Side-chain fit between a helical minibinder and an Aequorivita sorting domain

The starting design was a helical minibinder of 91 residues, and modelling could not place it on its target with any confidence. That target was a secretion system C-terminal sorting domain-containing protein from Aequorivita, of which the sequence here may be a single domain. All structures and changes in binding were computed, and none was confirmed by measurement.

Target sequence: MADLAGVNDNALANFSLSPNPASGRVNINTTVAGEKHVVVYDVLGKQVINTTVAGNELNISSLKAGVYMVSVTQNKVSATKKLIVQ

Starting design: SSLFDKLTDGMVRYFEAALEDEDPKELREDFRSMRDSFRDLLRENKIKREELEKIKTEVKKELKKEFKELSGEAEELLDEFWEYLFKAIEQ

Trial 1 made the substitution S33A in helix 2, and the binder was predicted to end up binding more strongly. With Ser33 there had been no reliable pose, whereas Ala33 rested against the target's Ile84. A methyl group probably suited this hydrocarbon surface better than a hydroxyl, and alanine also favors helices. The design became the running best.

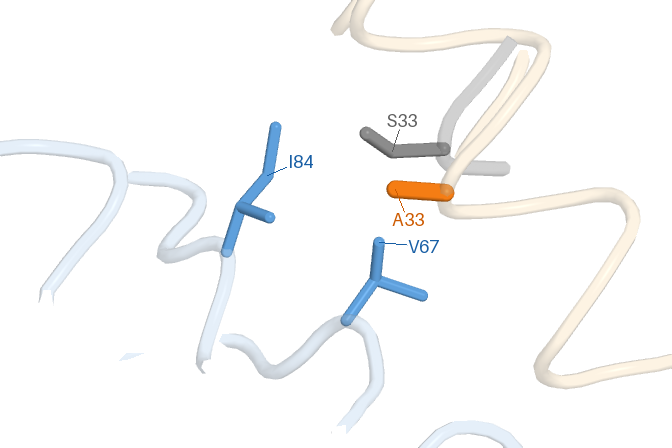
S33A near the target's Val67 and Ile84, with the old side chain in gray, the new one in orange and target residues in blue. Here and below, any dashes link polar atoms that lie close in one sampled model; the text counts only contacts that most of the models share.

Trial 2 combined Y14V in helix 1 with M34W in helix 2, and this form was predicted to grip the target far less tightly. Tyr14 had lain against the target's Val43, Val67, Tyr68 and Met69 and hydrogen-bonded to the Met69 backbone, while Met34 had met Val67. Afterwards the binder had no dependable placement. Valine may have left a hollow, or tryptophan may have crowded the interface, and both were discarded.

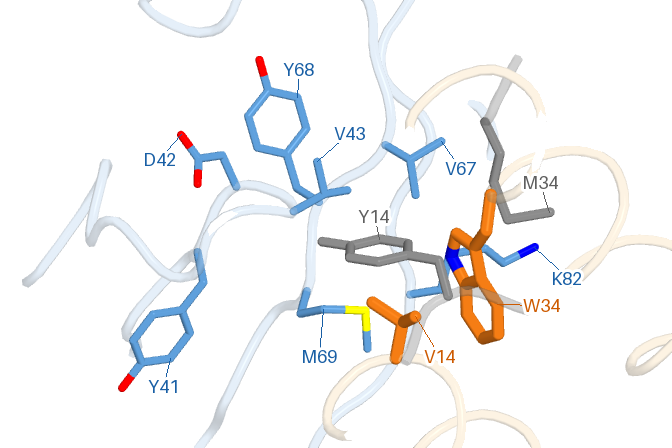
Y14V and M34W among target residues including Val43, Val67, Tyr68 and Met69.

In trial 3, L7I and A17L, both in helix 1, were not expected to alter affinity appreciably. Leu7 had sat against the target's Leu44, which Ile7 only grazed, while Leu17 made firmer contact with the target's Met69 than Ala17 had. The binder's Arg13 also settled against Met69 but lost a hydrogen bond to the Val43 backbone, and its Glu29 and Leu41 left the target's Pro21 and Val43, respectively. Gains and losses may have cancelled, and the running best stood.

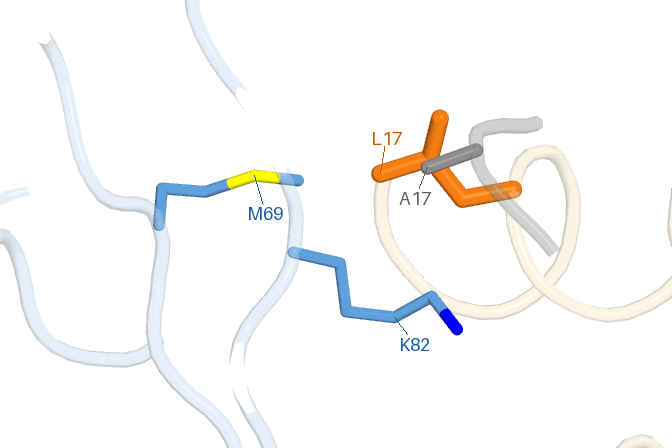
A17L beside the target's Met69 and Lys82.

Trial 4 introduced D30S and N45H in helix 2, and the model suggested that they enhanced recognition of the target. Asp30 had formed a salt bridge with the target's Lys82, and Ser30 offered a hydrogen bond instead. His45 brushed the target's Leu44, where Asn45 had made no lasting contact. The trial could not apportion credit between them, and both were carried forward.

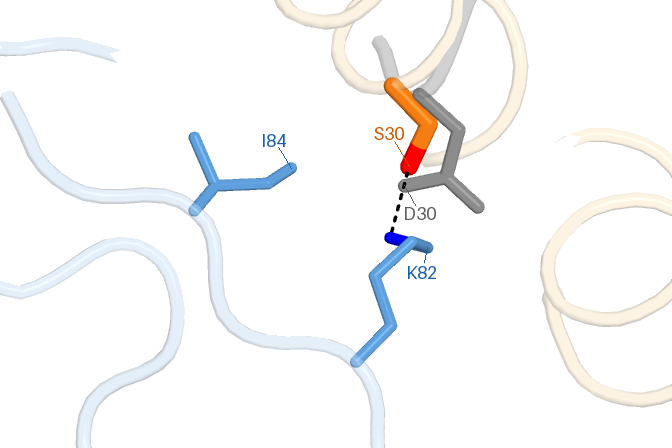
D30S beside the target's Lys82 and Ile84.

With R13G in helix 1, trial 5 gave a binder predicted to be much weaker. Arg13 had touched the target's Met69 only lightly, yet with Gly13 the pose became uncertain. So faint a contact hardly explained the result; more plausibly, the flexibility of glycine unsettled the helix carrying Tyr14. Arginine was retained.

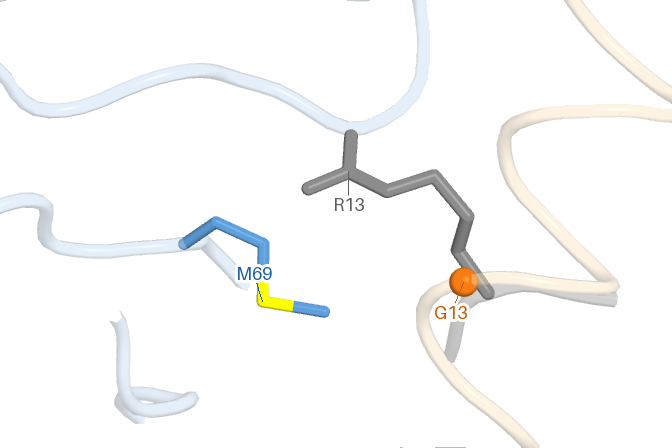
R13G near the target's Met69.

In trial 6, the E29R and D36E form was predicted to hold the target less tightly. Both positions lay in helix 2. Arg29 kept the contact that Glu29 had made with the target's Pro21 and added one with Ile84, while position 36 had no persistent contact in either form. The contacts did not account for the decline, although the charge reversal may have contributed. Neither substitution was kept.

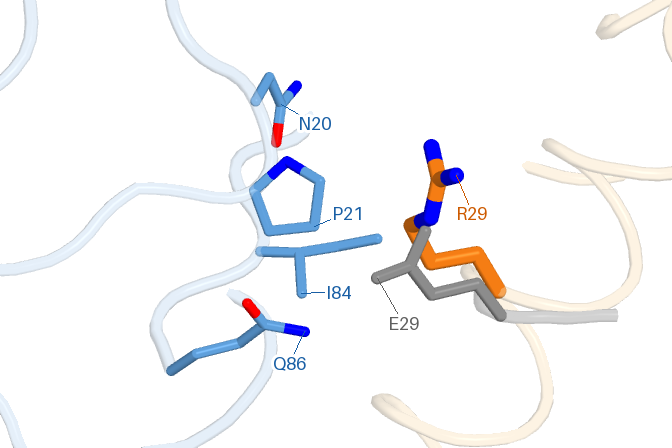
E29R with the target's Asn20, Pro21, Ile84 and Gln86.

Trial 7 paired M34A in helix 2 with L77E in helix 4, and computed affinity rose greatly. Met34 had pressed against the target's Val67, which Ala34 only skimmed, and neither residue at 77 engaged the target. The binder's Ala18 gained contact with the target's Lys82, while Tyr14 gave up the target's Val43 and Tyr68 and a hydrogen bond to its Tyr41 backbone. Removing bulk may have let the helices seat differently, though an indirect effect of Glu77 could not be excluded. Both entered the running best.

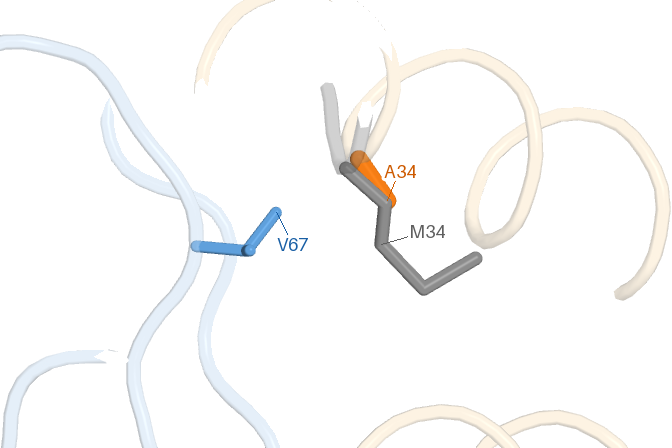
M34A opposite the target's Val67.

For trial 8, the model suggested that K6R and A18M in helix 1 severely hindered recognition. Lys6 had lain along the target's Leu44, whereas Arg6 hydrogen-bonded to its backbone. Met18 lost the contact that Ala18 had made with the target's Lys82, and the binder adopted a different pose. Methionine may have been too long for the earlier arrangement, but its effect could not be separated from that of arginine. The pair was dropped.

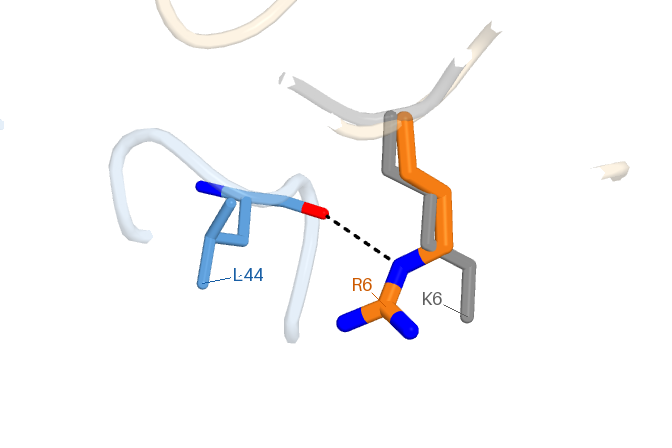
K6R beside the target's Leu44.

Trial 9 swapped in Y84F in helix 4, and the binder was predicted to bind much like the running best. Neither ring made sustained contact with the target, so the hydroxyl apparently mattered little there. Tyrosine stayed.

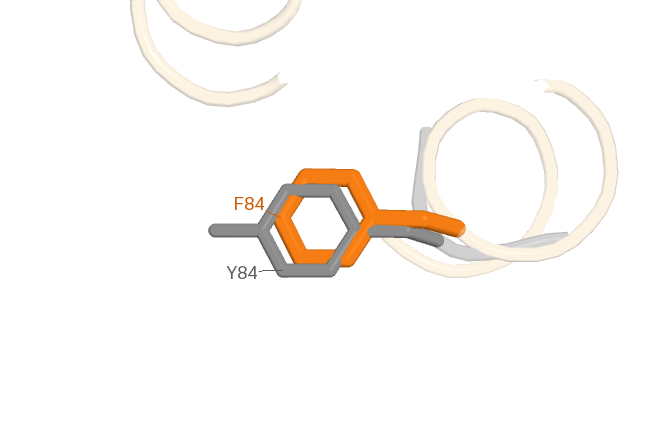
Y84F on the binder, with no target residue near enough to be drawn.

The A34V form in trial 10 was predicted to grip the target far less tightly. Val34 made fuller contact with the target's Val67 than alanine had, but the binder's Ala18 lost its contact with the target's Lys82. The branched side chain may have acted as a wedge, and valine is also less comfortable in a helix. This single substitution supported keeping position 34 small, and Ala34 remained.

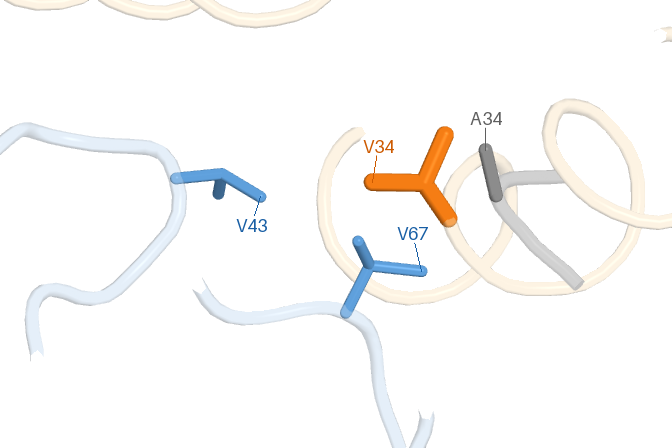
A34V with the target's Val43 and Val67.

In trial 11, S30D was expected to lower affinity. Both side chains lay against the target's Lys82, and aspartate restored the salt bridge in place of serine's hydrogen bond. A carboxylate is costly to strip of water, and the ion pair perhaps did not repay that cost. Serine was kept, now with evidence of its own benefit over aspartate.

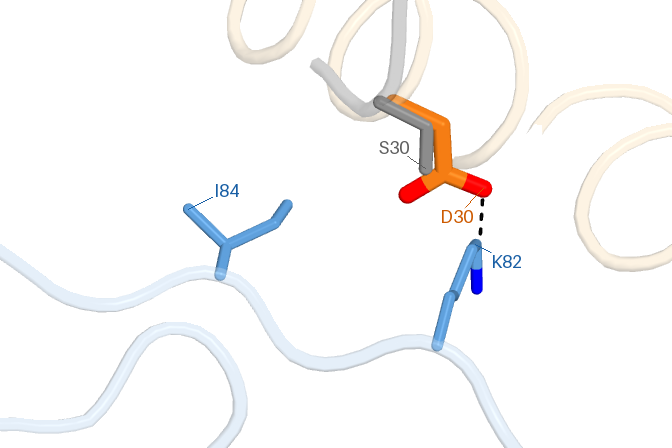
S30D beside the target's Lys82 and Ile84.

Trial 12 joined Y14F to K64R in helix 3, and the model suggested that recognition suffered badly. Tyr14 had contacted the target's Val67, Met69 and Lys82, but Phe14 no longer reached Met69, and the binder's Glu29 came away from the target's Pro21. Position 64 stayed clear of the target throughout. The missing hydroxyl was the likelier cause, though it was not tested alone, and neither substitution was adopted.

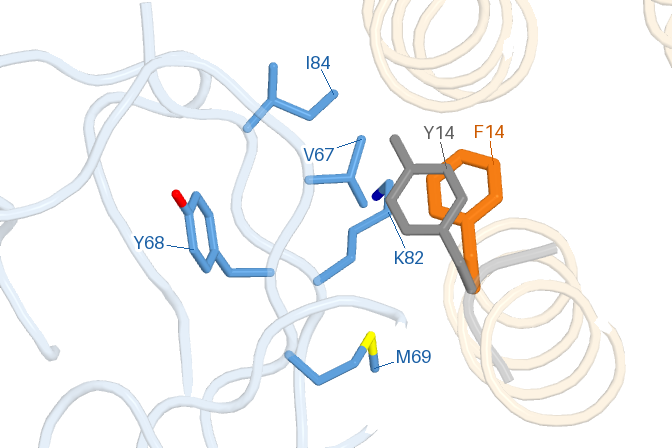
Y14F among the target's Val67, Tyr68, Met69, Lys82 and Ile84.

With K54R in helix 3, trial 13 left predicted binding about level with the running best. The substitution preserved a positive charge at a position that had no stable target contact before or after. Lysine was left in place.

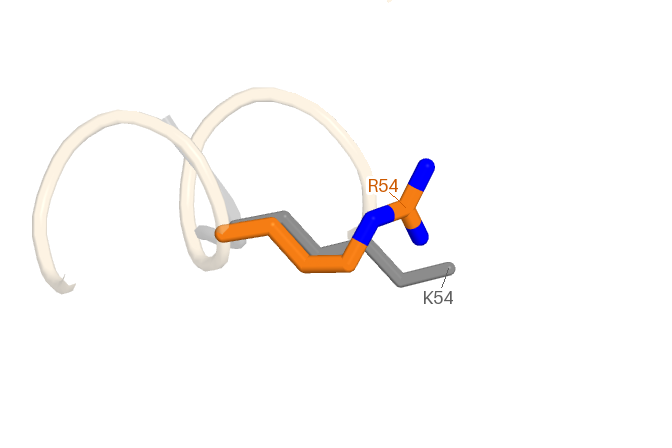
K54R on the binder, with no target residue near enough to be drawn.

In trial 14, the E29A and D36R form was predicted to hold the target much more loosely. Ala29 lost the contact of Glu29 with the target's Pro21 and merely grazed Ile84, while Arg36, like Asp36, did not engage the target. As in trial 6, glutamate was removed and the binder became more positive, which might disfavor approach to the target's Lys82. Position 36 changed both times, however, so the cause stayed uncertain. The running best was unchanged.

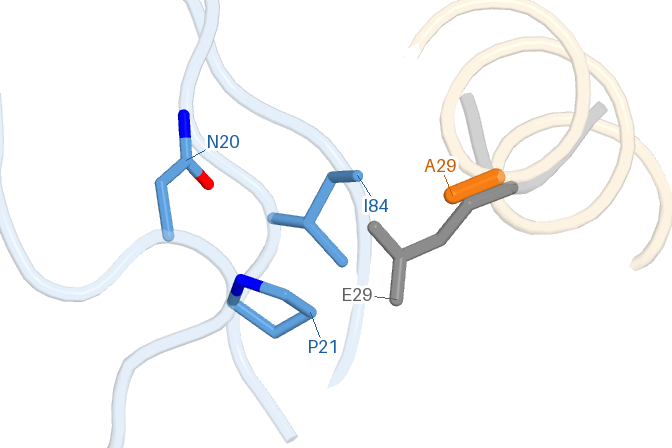
E29A with the target's Asn20, Pro21 and Ile84.

Trial 15 placed G10M in helix 1, and computed affinity fell sharply. Gly10 had just touched the target's Val43. Met10 lay against both Val43 and Met69, but the binder's Leu7 lost its hold on the target's Leu44. The added bulk probably propped the helix away from the surface, and glycine was retained.

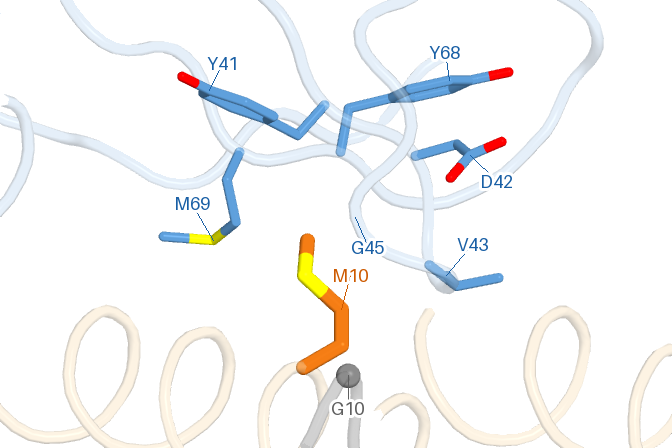
G10M among target residues including Val43, Gly45, Tyr68 and Met69.

Trial 16 combined Y14F with D23S, in a loop, and the model suggested that they hindered recognition. Position 23 made no regular target contact either way. Phe14 again lost the target's Met69, and Glu29 again left the target's Pro21. The binder's Arg13 and Ser37 gained contact with Met69 and Gly66, respectively, but Ser37 lost its hydrogen bond to the Val67 backbone and Ser30 no longer lay against Lys82. Two declines with different partner substitutions strengthened the inference that tyrosine helped set the pose. Both substitutions were discarded.

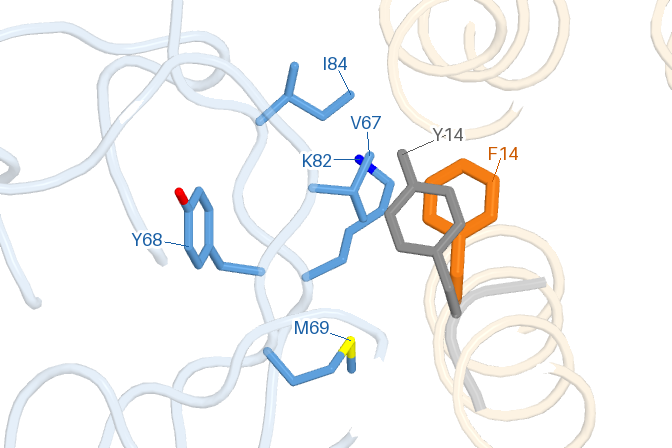
Y14F with the target's Val67, Tyr68, Met69, Lys82 and Ile84.

The best design overall was that of trial 7, carrying D30S, S33A, M34A, N45H and L77E. It had a confidently modelled interface and was predicted to bind far better than the start.

Final design: SSLFDKLTDGMVRYFEAALEDEDPKELRESFRAARDSFRDLLREHKIKREELEKIKTEVKKELKKEFKELSGEAEEELDEFWEYLFKAIEQ

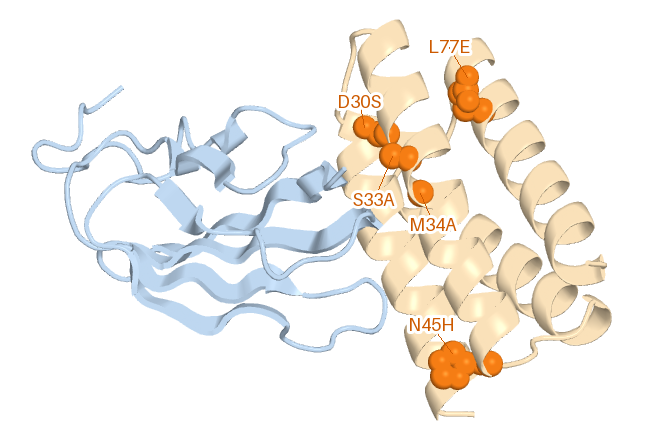
The whole final complex, with the target in pale blue, the binder in pale orange and side chains that differ from the start as orange spheres.

The predictions favored a binder that laid helices 1 and 2 across the target's largely hydrophobic strands and neighboring loops. On the strands, they favored the binder's Tyr14 against Val67, Met69 and Lys82, small alanines at 17 and 18 and a neutral Ser30 around Lys82, Ala33 against Ile84, and Ser37 bonded to the Val67 backbone. On the loops, the binder's Lys6, Leu7, Phe38 and Leu41 covered Val43 and Leu44 with hydrocarbon, and Glu29 met Pro21. The predictions argued against added bulk at binder positions 10 and 34, glycine at 13 and aspartate at 30, and less conclusively against replacing Ala18, Tyr14 or Glu29. Side chains small enough to let both helices sit close generally fared better than those that added a local contact.